Nanobody substitutions against a Dps family protein from an unclassified member of Fulvivirgaceae

The target is a Dps family protein from an unclassified member of Fulvivirgaceae; the chain shown may be one domain of it.

Target sequence: MSNVNMIGIEIQEAERIAEELNGLLSDLQIFYQNLRGFHWNIQGQGFFDLHQKFEELYNEAAVNIDDVAERILALDAVPFHSFENYLSNSGIQSTTNVHDAETAVMTVVNNLQKLIIKEKEVLSLANEADDEGSATLVSDMIKVHEKTSWMFRAWLK

Starting nanobody, numbered sequentially along the chain rather than by an antibody scheme: QVQLVESGGGLVQAGGSLRLSCAASGFTGDIFFMGWYRQAPGKEREFVAAIDWEDGDTYYADSVKGRFTISRDNAKNTVYLQMNSLKPEDTAVYYCAVLASARSGGNLLELYWGQGTQVTVSS

The two are predicted to dock like this:
Amino acid sequence: MSNVNMIGIEIQEAERIAEELNGLLSDLQIFYQNLRGFHWNIQGQGFFDLHQKFEELYNEAAVNIDDVAERILALDAVPFHSFENYLSNSGIQSTTNVHDAETAVMTVVNNLQKLIIKEKEVLSLANEADDEGSATLVSDMIKVHEKTSWMFRAWLK
Amino acid sequence: QVQLVESGGGLVQAGGSLRLSCAASGFTGDIFFMGWYRQAPGKEREFVAAIDWEDGDTYYADSVKGRFTISRDNAKNTVYLQMNSLKPEDTAVYYCAVLASARSGGNLLELYWGQGTQVTVSS
Repeated sequence: MSNVNMIGIEIQEAERIAEELNGLLSDLQIFYQNLRGFHWNIQGQGFFDLHQKFEELYNEAAVNIDDVAERILALDAVPFHSFENYLSNSGIQSTTNVHDAETAVMTVVNNLQKLIIKEKEVLSLANEADDEGSATLVSDMIKVHEKTSWMFRAWLK
Repeated sequence: QVQLVESGGGLVQAGGSLRLSCAASGFTGDIFFMGWYRQAPGKEREFVAAIDWEDGDTYYADSVKGRFTISRDNAKNTVYLQMNSLKPEDTAVYYCAVLASARSGGNLLELYWGQGTQVTVSS
């Protein structure tokens, strides 16, 4: 009995991958809003550079959000699409009342670590399932997020 | 309610040492970062040092590297700042800061500030 979906992935494996992708989607949504908050509220030293950099990051996150949501759809699953689902399923916490550069940057570094861990978990499942589409998506995100983490950690030095 | 209690400030001669402490209480949530900022008269508040509560990584402003050491006691929710080789330029009100959630399982981290403790370094 063949138990594969329309893109040739075993149905139970596709469901596991979609579940993990919904976790990643939730993380990206909270990260996205944290970055917007930092962009709006940053004050003090480094303002111009960080204001611009946070905007670049949240625009990147918006693209990643759409790509992840559409990959979930391609796997015949439903992407989470309510704030309640994102808050309930994210390992990244919302952040408020942060106006200083150092706290914002340290928080971005922490959020990126959580994103990279989740992306690597998806990558492992995707490789086991021969799901090249999901594997390529998260591999590209991992490379970019690892570089971003290094740059923000260098800013803190 | 979340409370930060700083101690250890005072008057010290240049070249001397002080140790600040800050205990966080009044919450059941998670601490994300704890650290220290300072504000000299007529200047903006500036970052001094912080510690990531999860992995213990430390961060320092360039002006204090090699002279100040931040450390923690997780059991007491307390952060310490050992200040060595103090200079008159270190004179400031030192503020403890914590990025934390007030309740376990809370969705929101918030930055809380202590009342500040005066450090005065005489020449």

Every structure and every outcome described here is computed; no affinity has been measured, so "higher" and "lower" refer to predicted rankings only.

The first mutant carries D52N, in CDR2 of the nanobody. It ranks about level with the starting design, which therefore stays the running best. D52 makes only marginal contact with the target's N110, and N52 has no steady target contact at all. The model also loses the salt bridge between the binder's E54 and the target's K114. The swap removes a negative charge while keeping a similar size, and since the original side chain does little here, a flat result is unsurprising.

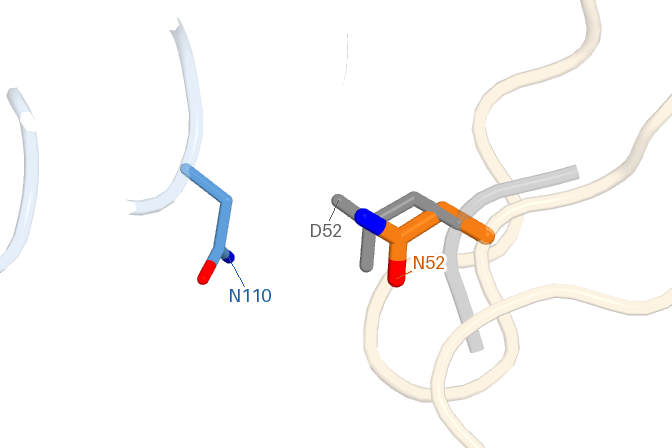
D52N in close-up, with the old side chain in gray, the new one in orange and the target's N110 in blue. Dashes in these pictures mark polar contacts in a single prediction; some don't hold up in repeat predictions, and the text doesn't count them.

The next mutant carries L111E, near the end of CDR3. It ranks far lower than the running best and is dropped. L111 lies lightly against a mixed patch of the target: T96, N97, V98, D100 and T103. With E111 the model no longer settles on a confident placement, so no replacement contacts can be read. A likely reason is charge: glutamate brings a negative group to a patch that already contains the acidic D100.

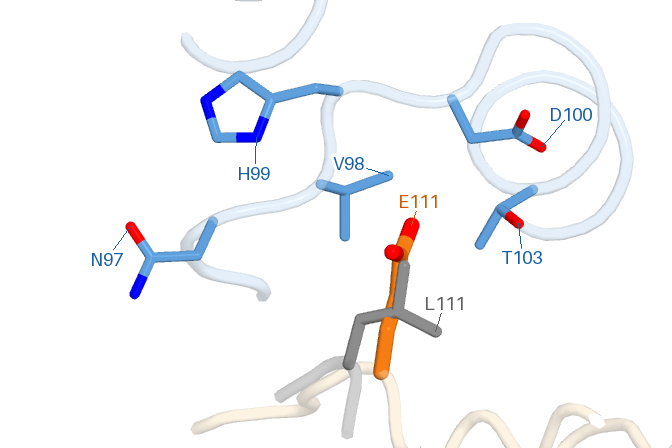
L111E in close-up, with the target's N97, V98, H99, D100 and T103.

N107Q lengthens a polar side chain in CDR3. The mutant is predicted to bind about as tightly as the running best, which is kept unchanged. N107 pairs with the target's S94 through a hydrogen bond between the two backbones, and Q107 keeps that bond. The longer side chain also rests against the target's L87, while the neighboring L108 gives up its contact with T95. Because the main interaction comes from the backbone, a change of side chain may matter little here.

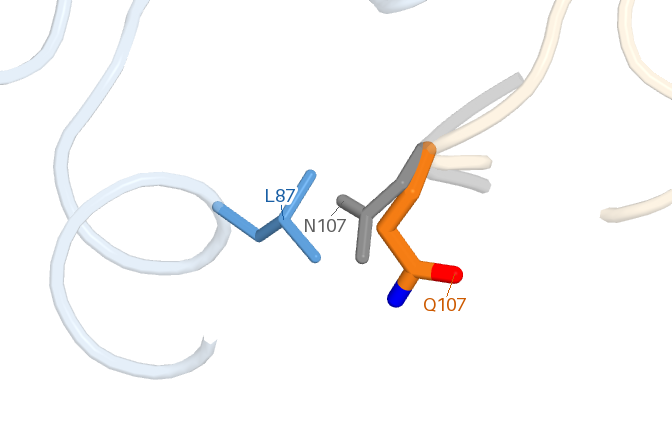
N107Q in close-up, with the target's L87.

Y59L replaces an aromatic residue in CDR2 with an aliphatic one. It is predicted to weaken binding by a large margin, and Y59 stays. In the running best, Y59 sits against the target's M106 and L156. The model finds no confident arrangement for L59, so the old contacts cannot be compared with new ones. Leucine lacks both the aromatic ring and the hydroxyl of tyrosine, and losing one or both may be the cause.

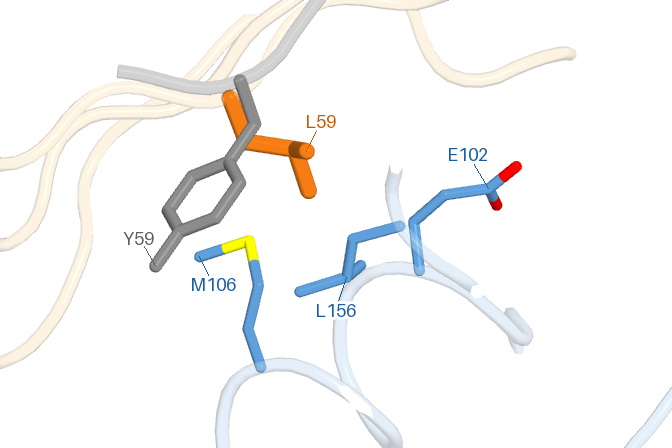
Y59L in close-up, with the target's E102, M106 and L156.

F32H changes a CDR1 phenylalanine to histidine. This mutant also ranks far lower, and the running best is still the starting design. F32 lies against the target's N110. With H32 the model again offers no trustworthy pose. Histidine keeps a ring but is much more polar than phenylalanine, which may suit this spot poorly; with no reliable contacts to inspect, that remains a guess.

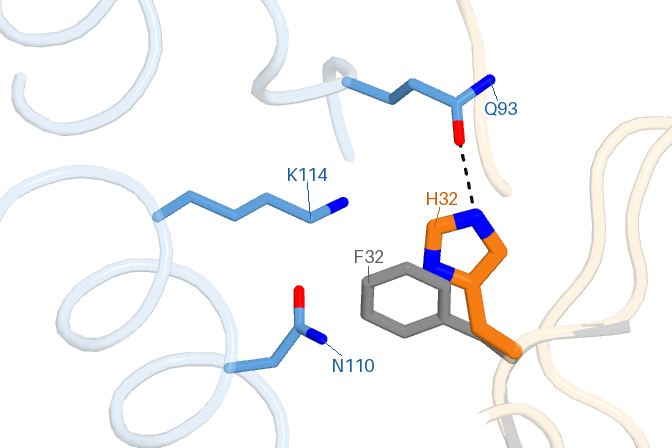
F32H in close-up, with the target's Q93, N110 and K114.

L108V trims a CDR3 side chain while keeping it nonpolar. The mutant is predicted to bind more weakly, though the drop is smaller than the last two, and L108 is retained. L108 rests on the target's strand residues S94, T95 and T96. V108 yields no confident pose. Valine is shorter than leucine, so it may fill the space over this strand less well.

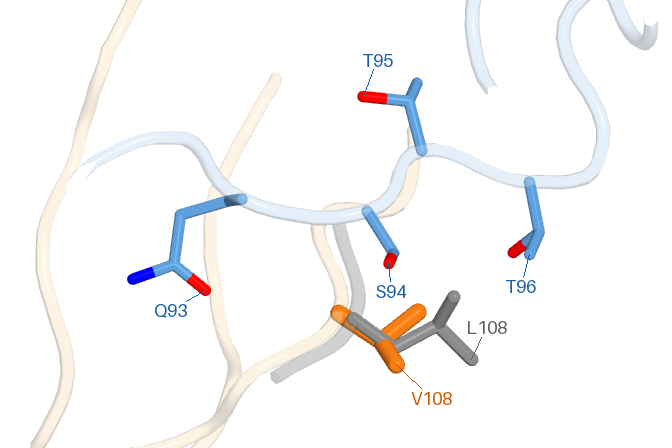
L108V in close-up, with the target's Q93, S94, T95 and T96.

L111M returns to the CDR3 position where glutamate was tried. This mutant ranks higher than the starting design and becomes the running best. Where L111 only grazes its neighbors, M111 settles firmly against the target's N97 and T103. Elsewhere in CDR3, L99 gains a contact with T95. Methionine is nonpolar like leucine but longer and more flexible, which may let it reach these residues.

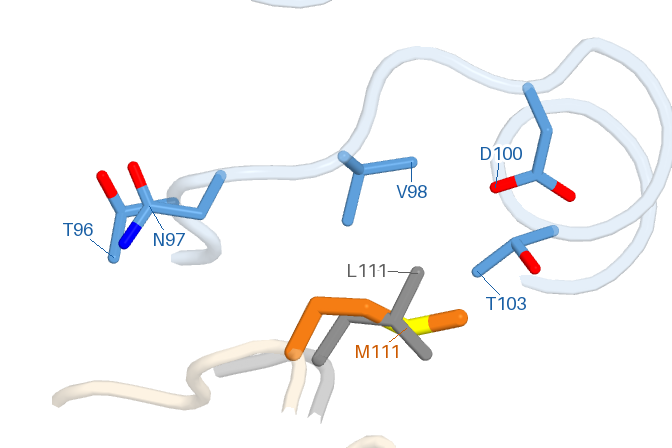
L111M in close-up, with the target's T96, N97, V98, D100 and T103.

F33I, made on the M111 background, swaps an aromatic CDR1 residue for a smaller, branched one. It is predicted to strengthen binding, and the running best now carries both M111 and I33. F33 sits against the target's M106 and T107; I33 keeps M106 but exchanges T107 for T103. L99 also picks up a contact with V98. The more compact nonpolar side chain may simply fit better beside this helix.

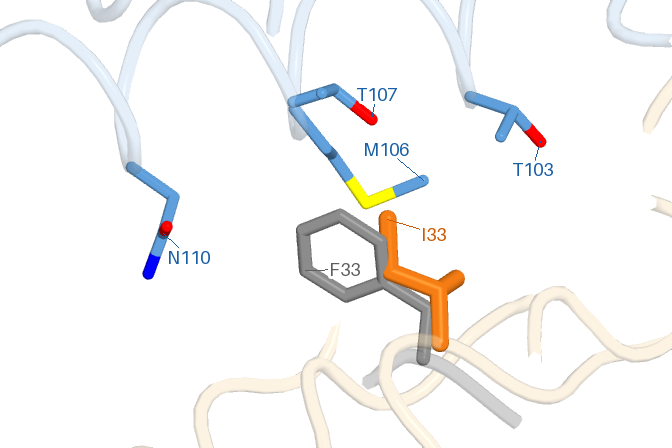
F33I in close-up, with the target's T103, M106, T107 and N110.

G106E puts a charged side chain on a CDR3 glycine. The mutant ranks lower than the running best, and G106 is kept. The backbone of G106 makes a hydrogen bond to the target's Q93. E106 makes only slight contact with Q93, and that bond is gone. Glycine has no side chain, so the added bulk may disturb a stretch of loop that works through its backbone.

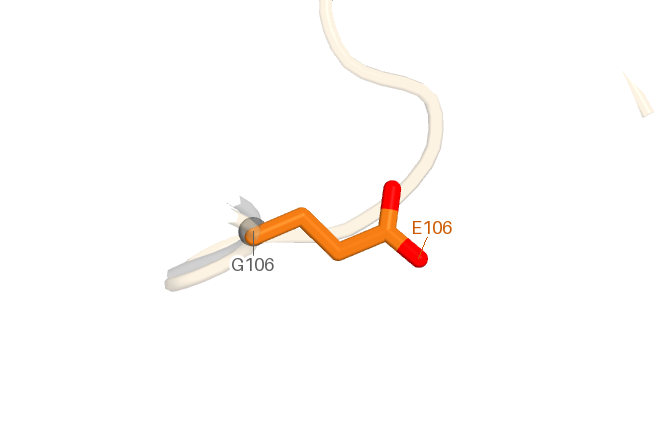
G106E in close-up; no target residue is close enough to be drawn.

A102T is a small change in CDR3, at a residue with no steady target contact. It nevertheless ranks far lower, and A102 stays. T102 has no steady target contact either; the only recorded difference is that L99 no longer meets the target's V98. That seems too little to account for so large a drop. An effect on the shape of the loop is possible, but the contacts do not show one.

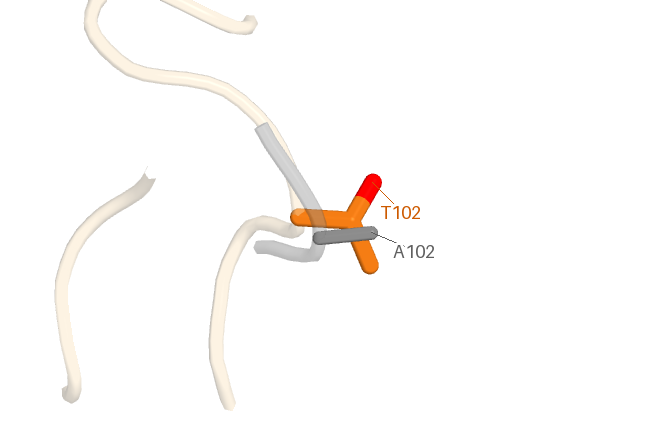
A102T in close-up; no target residue is close enough to be drawn.

F32S revisits the CDR1 position where histidine was tried, now alongside M111 and I33. This mutant is predicted to bind more tightly and becomes the running best. F32 rests on the target's T107 and N110, whereas S32 only brushes N110. In exchange, the binder's D52 forms a hydrogen bond to N110, while E54 loses its own bond to that residue and L99 loses V98. One reading is that the small serine leaves room for CDR2 to meet N110. The loss of L99's contact with V98 in a mutant that ranks higher is further reason not to blame that loss for the result at A102.

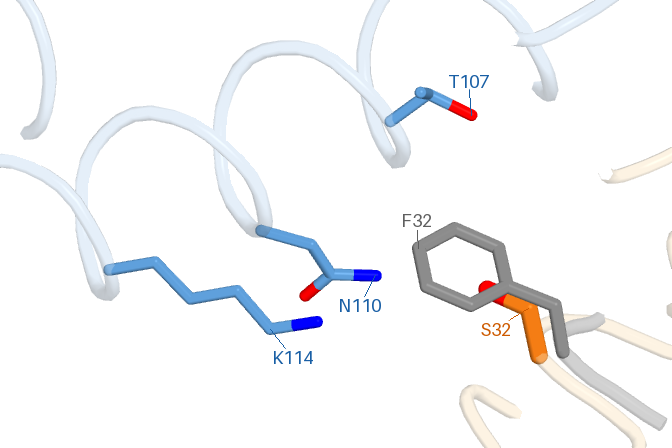
F32S in close-up, with the target's T107, N110 and K114.

L108F tests a larger side chain at the CDR3 position where valine was tried. It ranks far lower than the running best, and L108 is kept again. L108 still covers the target's S94, T95 and T96, and F108 gives no confident pose. With a smaller and a larger nonpolar residue both ranking lower, the space here seems to suit leucine's size.

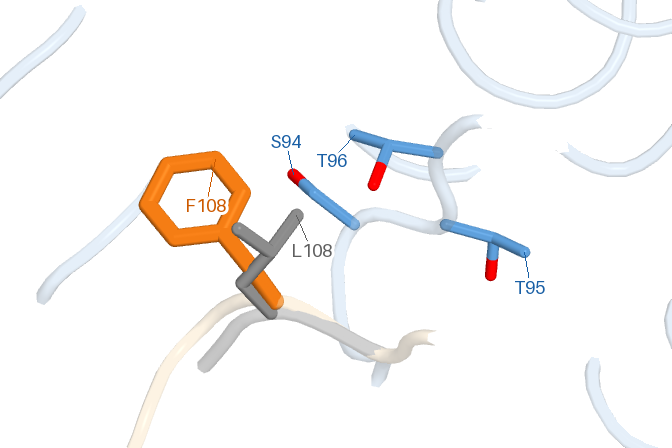
L108F in close-up, with the target's S94, T95 and T96.

D52N is the same substitution as in the first mutant, now made with S32, I33 and M111 in place. This time it is predicted to strengthen binding, and N52 joins the running best. D52 now has a hydrogen bond to the target's N110, and N52 keeps one. The salt bridge between the binder's E54 and the target's K114, absent from the previous best, also appears. Asparagine can hydrogen-bond without carrying a charge, which suits a neutral partner such as N110. The different result from the first attempt suggests that the value of N52 depends on its surroundings.

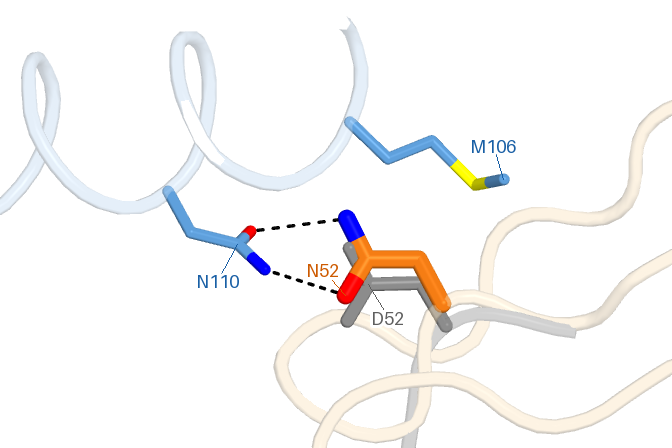
D52N in close-up, with the target's M106 and N110.

I33Y brings an aromatic ring back to the CDR1 position, this time with a hydroxyl. The mutant ranks far lower, and I33 stays. I33 rests on the target's T103 and M106. Y33 keeps M106, and its side chain adds a hydrogen bond to that residue's backbone, but the surroundings suffer: E54 loses both its packing on N110 and its salt bridge with K114, and M111 loses N97. L109 gains T95. The bulk of tyrosine may push neighboring residues out of place, at a cost one new hydrogen bond does not cover.

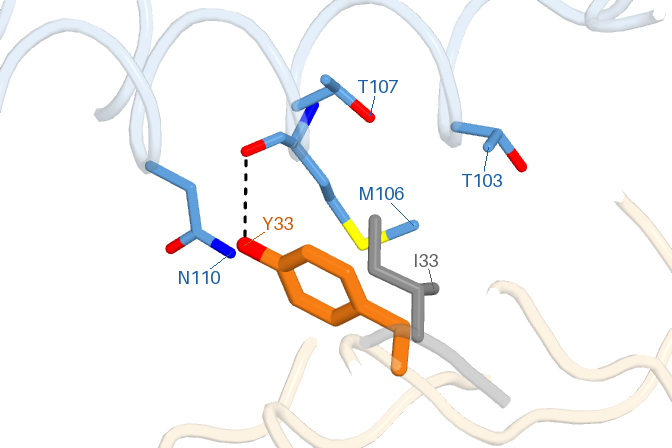
I33Y in close-up, with the target's T103, M106, T107 and N110.

I33R places a long, positively charged side chain at the same position. It too is predicted to weaken binding greatly, and the running best is unchanged. Nothing certain can be said about what R33 touches, because the model has no confident pose for it. I33 sits on the nonpolar M106 and on T103, neither of which offers a charge to pair with arginine.

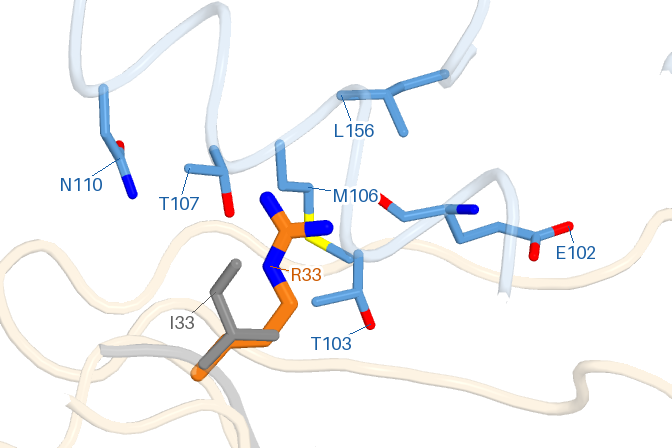
I33R in close-up, laid onto the earlier design's pose, with the target's E102, T103, M106, T107, N110 and L156.

E110Q neutralizes a CDR3 glutamate while nearly preserving its size. The mutant ranks level with the running best, so E110 is left as it is. E110 rests on the target's T96, and Q110 does the same. The negative charge appears to contribute little here, as expected beside an uncharged threonine.

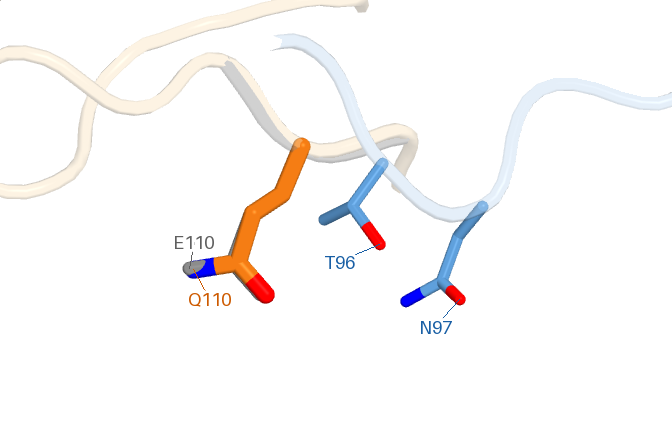
E110Q in close-up, with the target's T96 and N97.

N107H tries a ring at the CDR3 position where glutamine was tested. The predicted ranking barely moves, and N107 remains. The backbone hydrogen bond with the target's S94 survives. H107 also packs on L87, and its side chain bonds to that residue's backbone, yet these additions bring no predicted gain. As with glutamine, the preserved backbone pairing may matter more than the side chain.

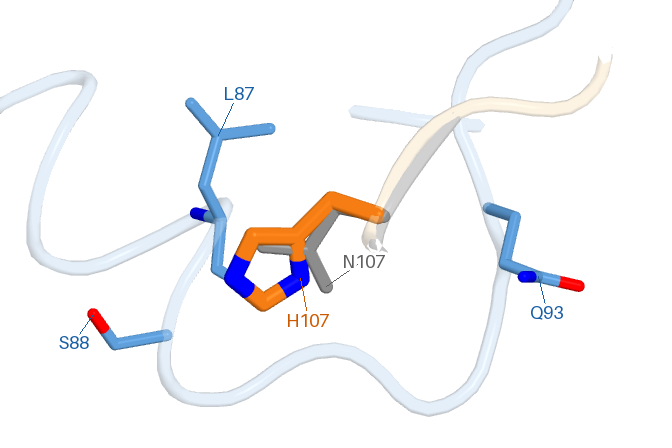
N107H in close-up, with the target's L87, S88 and Q93.

Y59S returns to the CDR2 tyrosine and cuts it down to a small polar residue. It ranks about the same as the running best, and Y59 is kept. Y59 packs on the target's M106 and L156; S59 keeps L156, adds a side-chain hydrogen bond to its backbone, and gives up M106. M111 gains V98, while E54 loses its salt bridge with K114. Serine shares a hydroxyl with tyrosine, which leucine lacks, and this may be why it is tolerated, although leucine was tried in an earlier background.

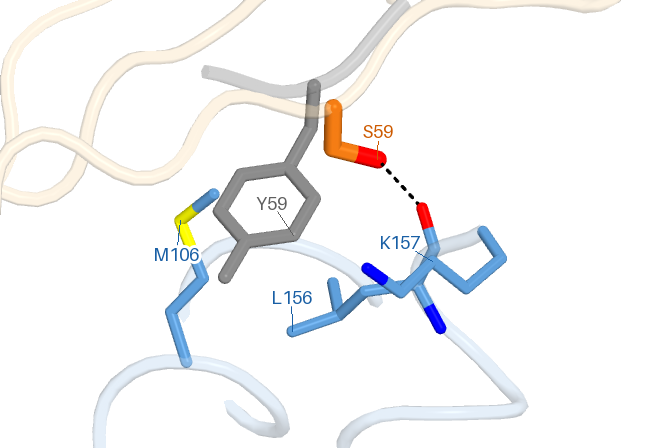
Y59S in close-up, with the target's M106, L156 and K157.

The overall best design therefore carries F32S + F33I + D52N + L111M and ranks far higher than the starting nanobody, with a confident predicted interface.

Final nanobody sequence: QVQLVESGGGLVQAGGSLRLSCAASGFTGDISIMGWYRQAPGKEREFVAAINWEDGDTYYADSVKGRFTISRDNAKNTVYLQMNSLKPEDTAVYYCAVLASARSGGNLLEMYWGQGTQVTVSS

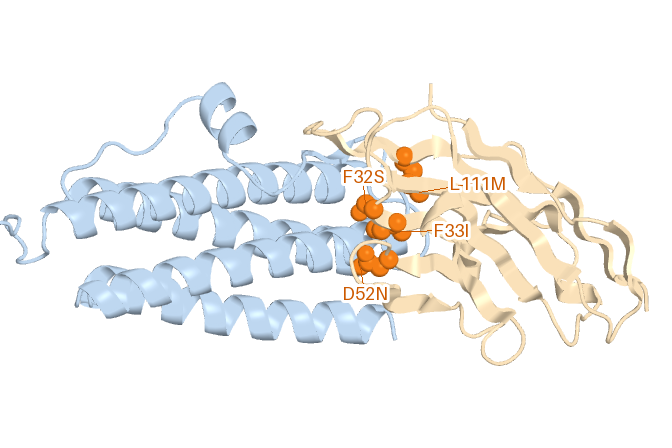
The whole final complex, with the target in pale blue, the binder in pale orange and the side chains that differ from the start shown as orange spheres.

What this target wants, as far as the predictions go, is a nonpolar core with polar contacts around it. At the center, position 33 faces T103 and M106 and favors a compact nonpolar side chain: isoleucine ranks above phenylalanine, while tyrosine and arginine rank far lower. Position 111, facing N97 and T103, favors a flexible nonpolar residue, with methionine above leucine and glutamate strongly disfavored. Position 108, over the strand S94 to T96, favors leucine over both valine and phenylalanine.

Around N110 and K114, the predictions favor serine at 32 and asparagine at 52, but with doubt. Serine was tried only after 33 and 111 had changed, and asparagine helped only once serine was also present. E54 can pair with K114, yet that salt bridge comes and goes without a matching change in rank, so it is better treated as a supporting contact than as the aim.

The CDR3 backbone also matters. G106 is best left as glycine, and A102 is best left alone even though its importance is unexplained. Position 107 accepts asparagine, glutamine or histidine while its backbone stays paired with S94, and 110 accepts glutamate or glutamine. At 59, tyrosine and serine are acceptable and leucine is not favored. Y37, which hydrogen-bonds to D100 and T103, and F47, which packs on E102, are part of the modelled interface but were never varied, so keeping them is the cautious choice. The things to avoid are charge at 33 or 111, extra bulk at 33 or 108, and any side chain at 106 that costs the backbone its bond to Q93.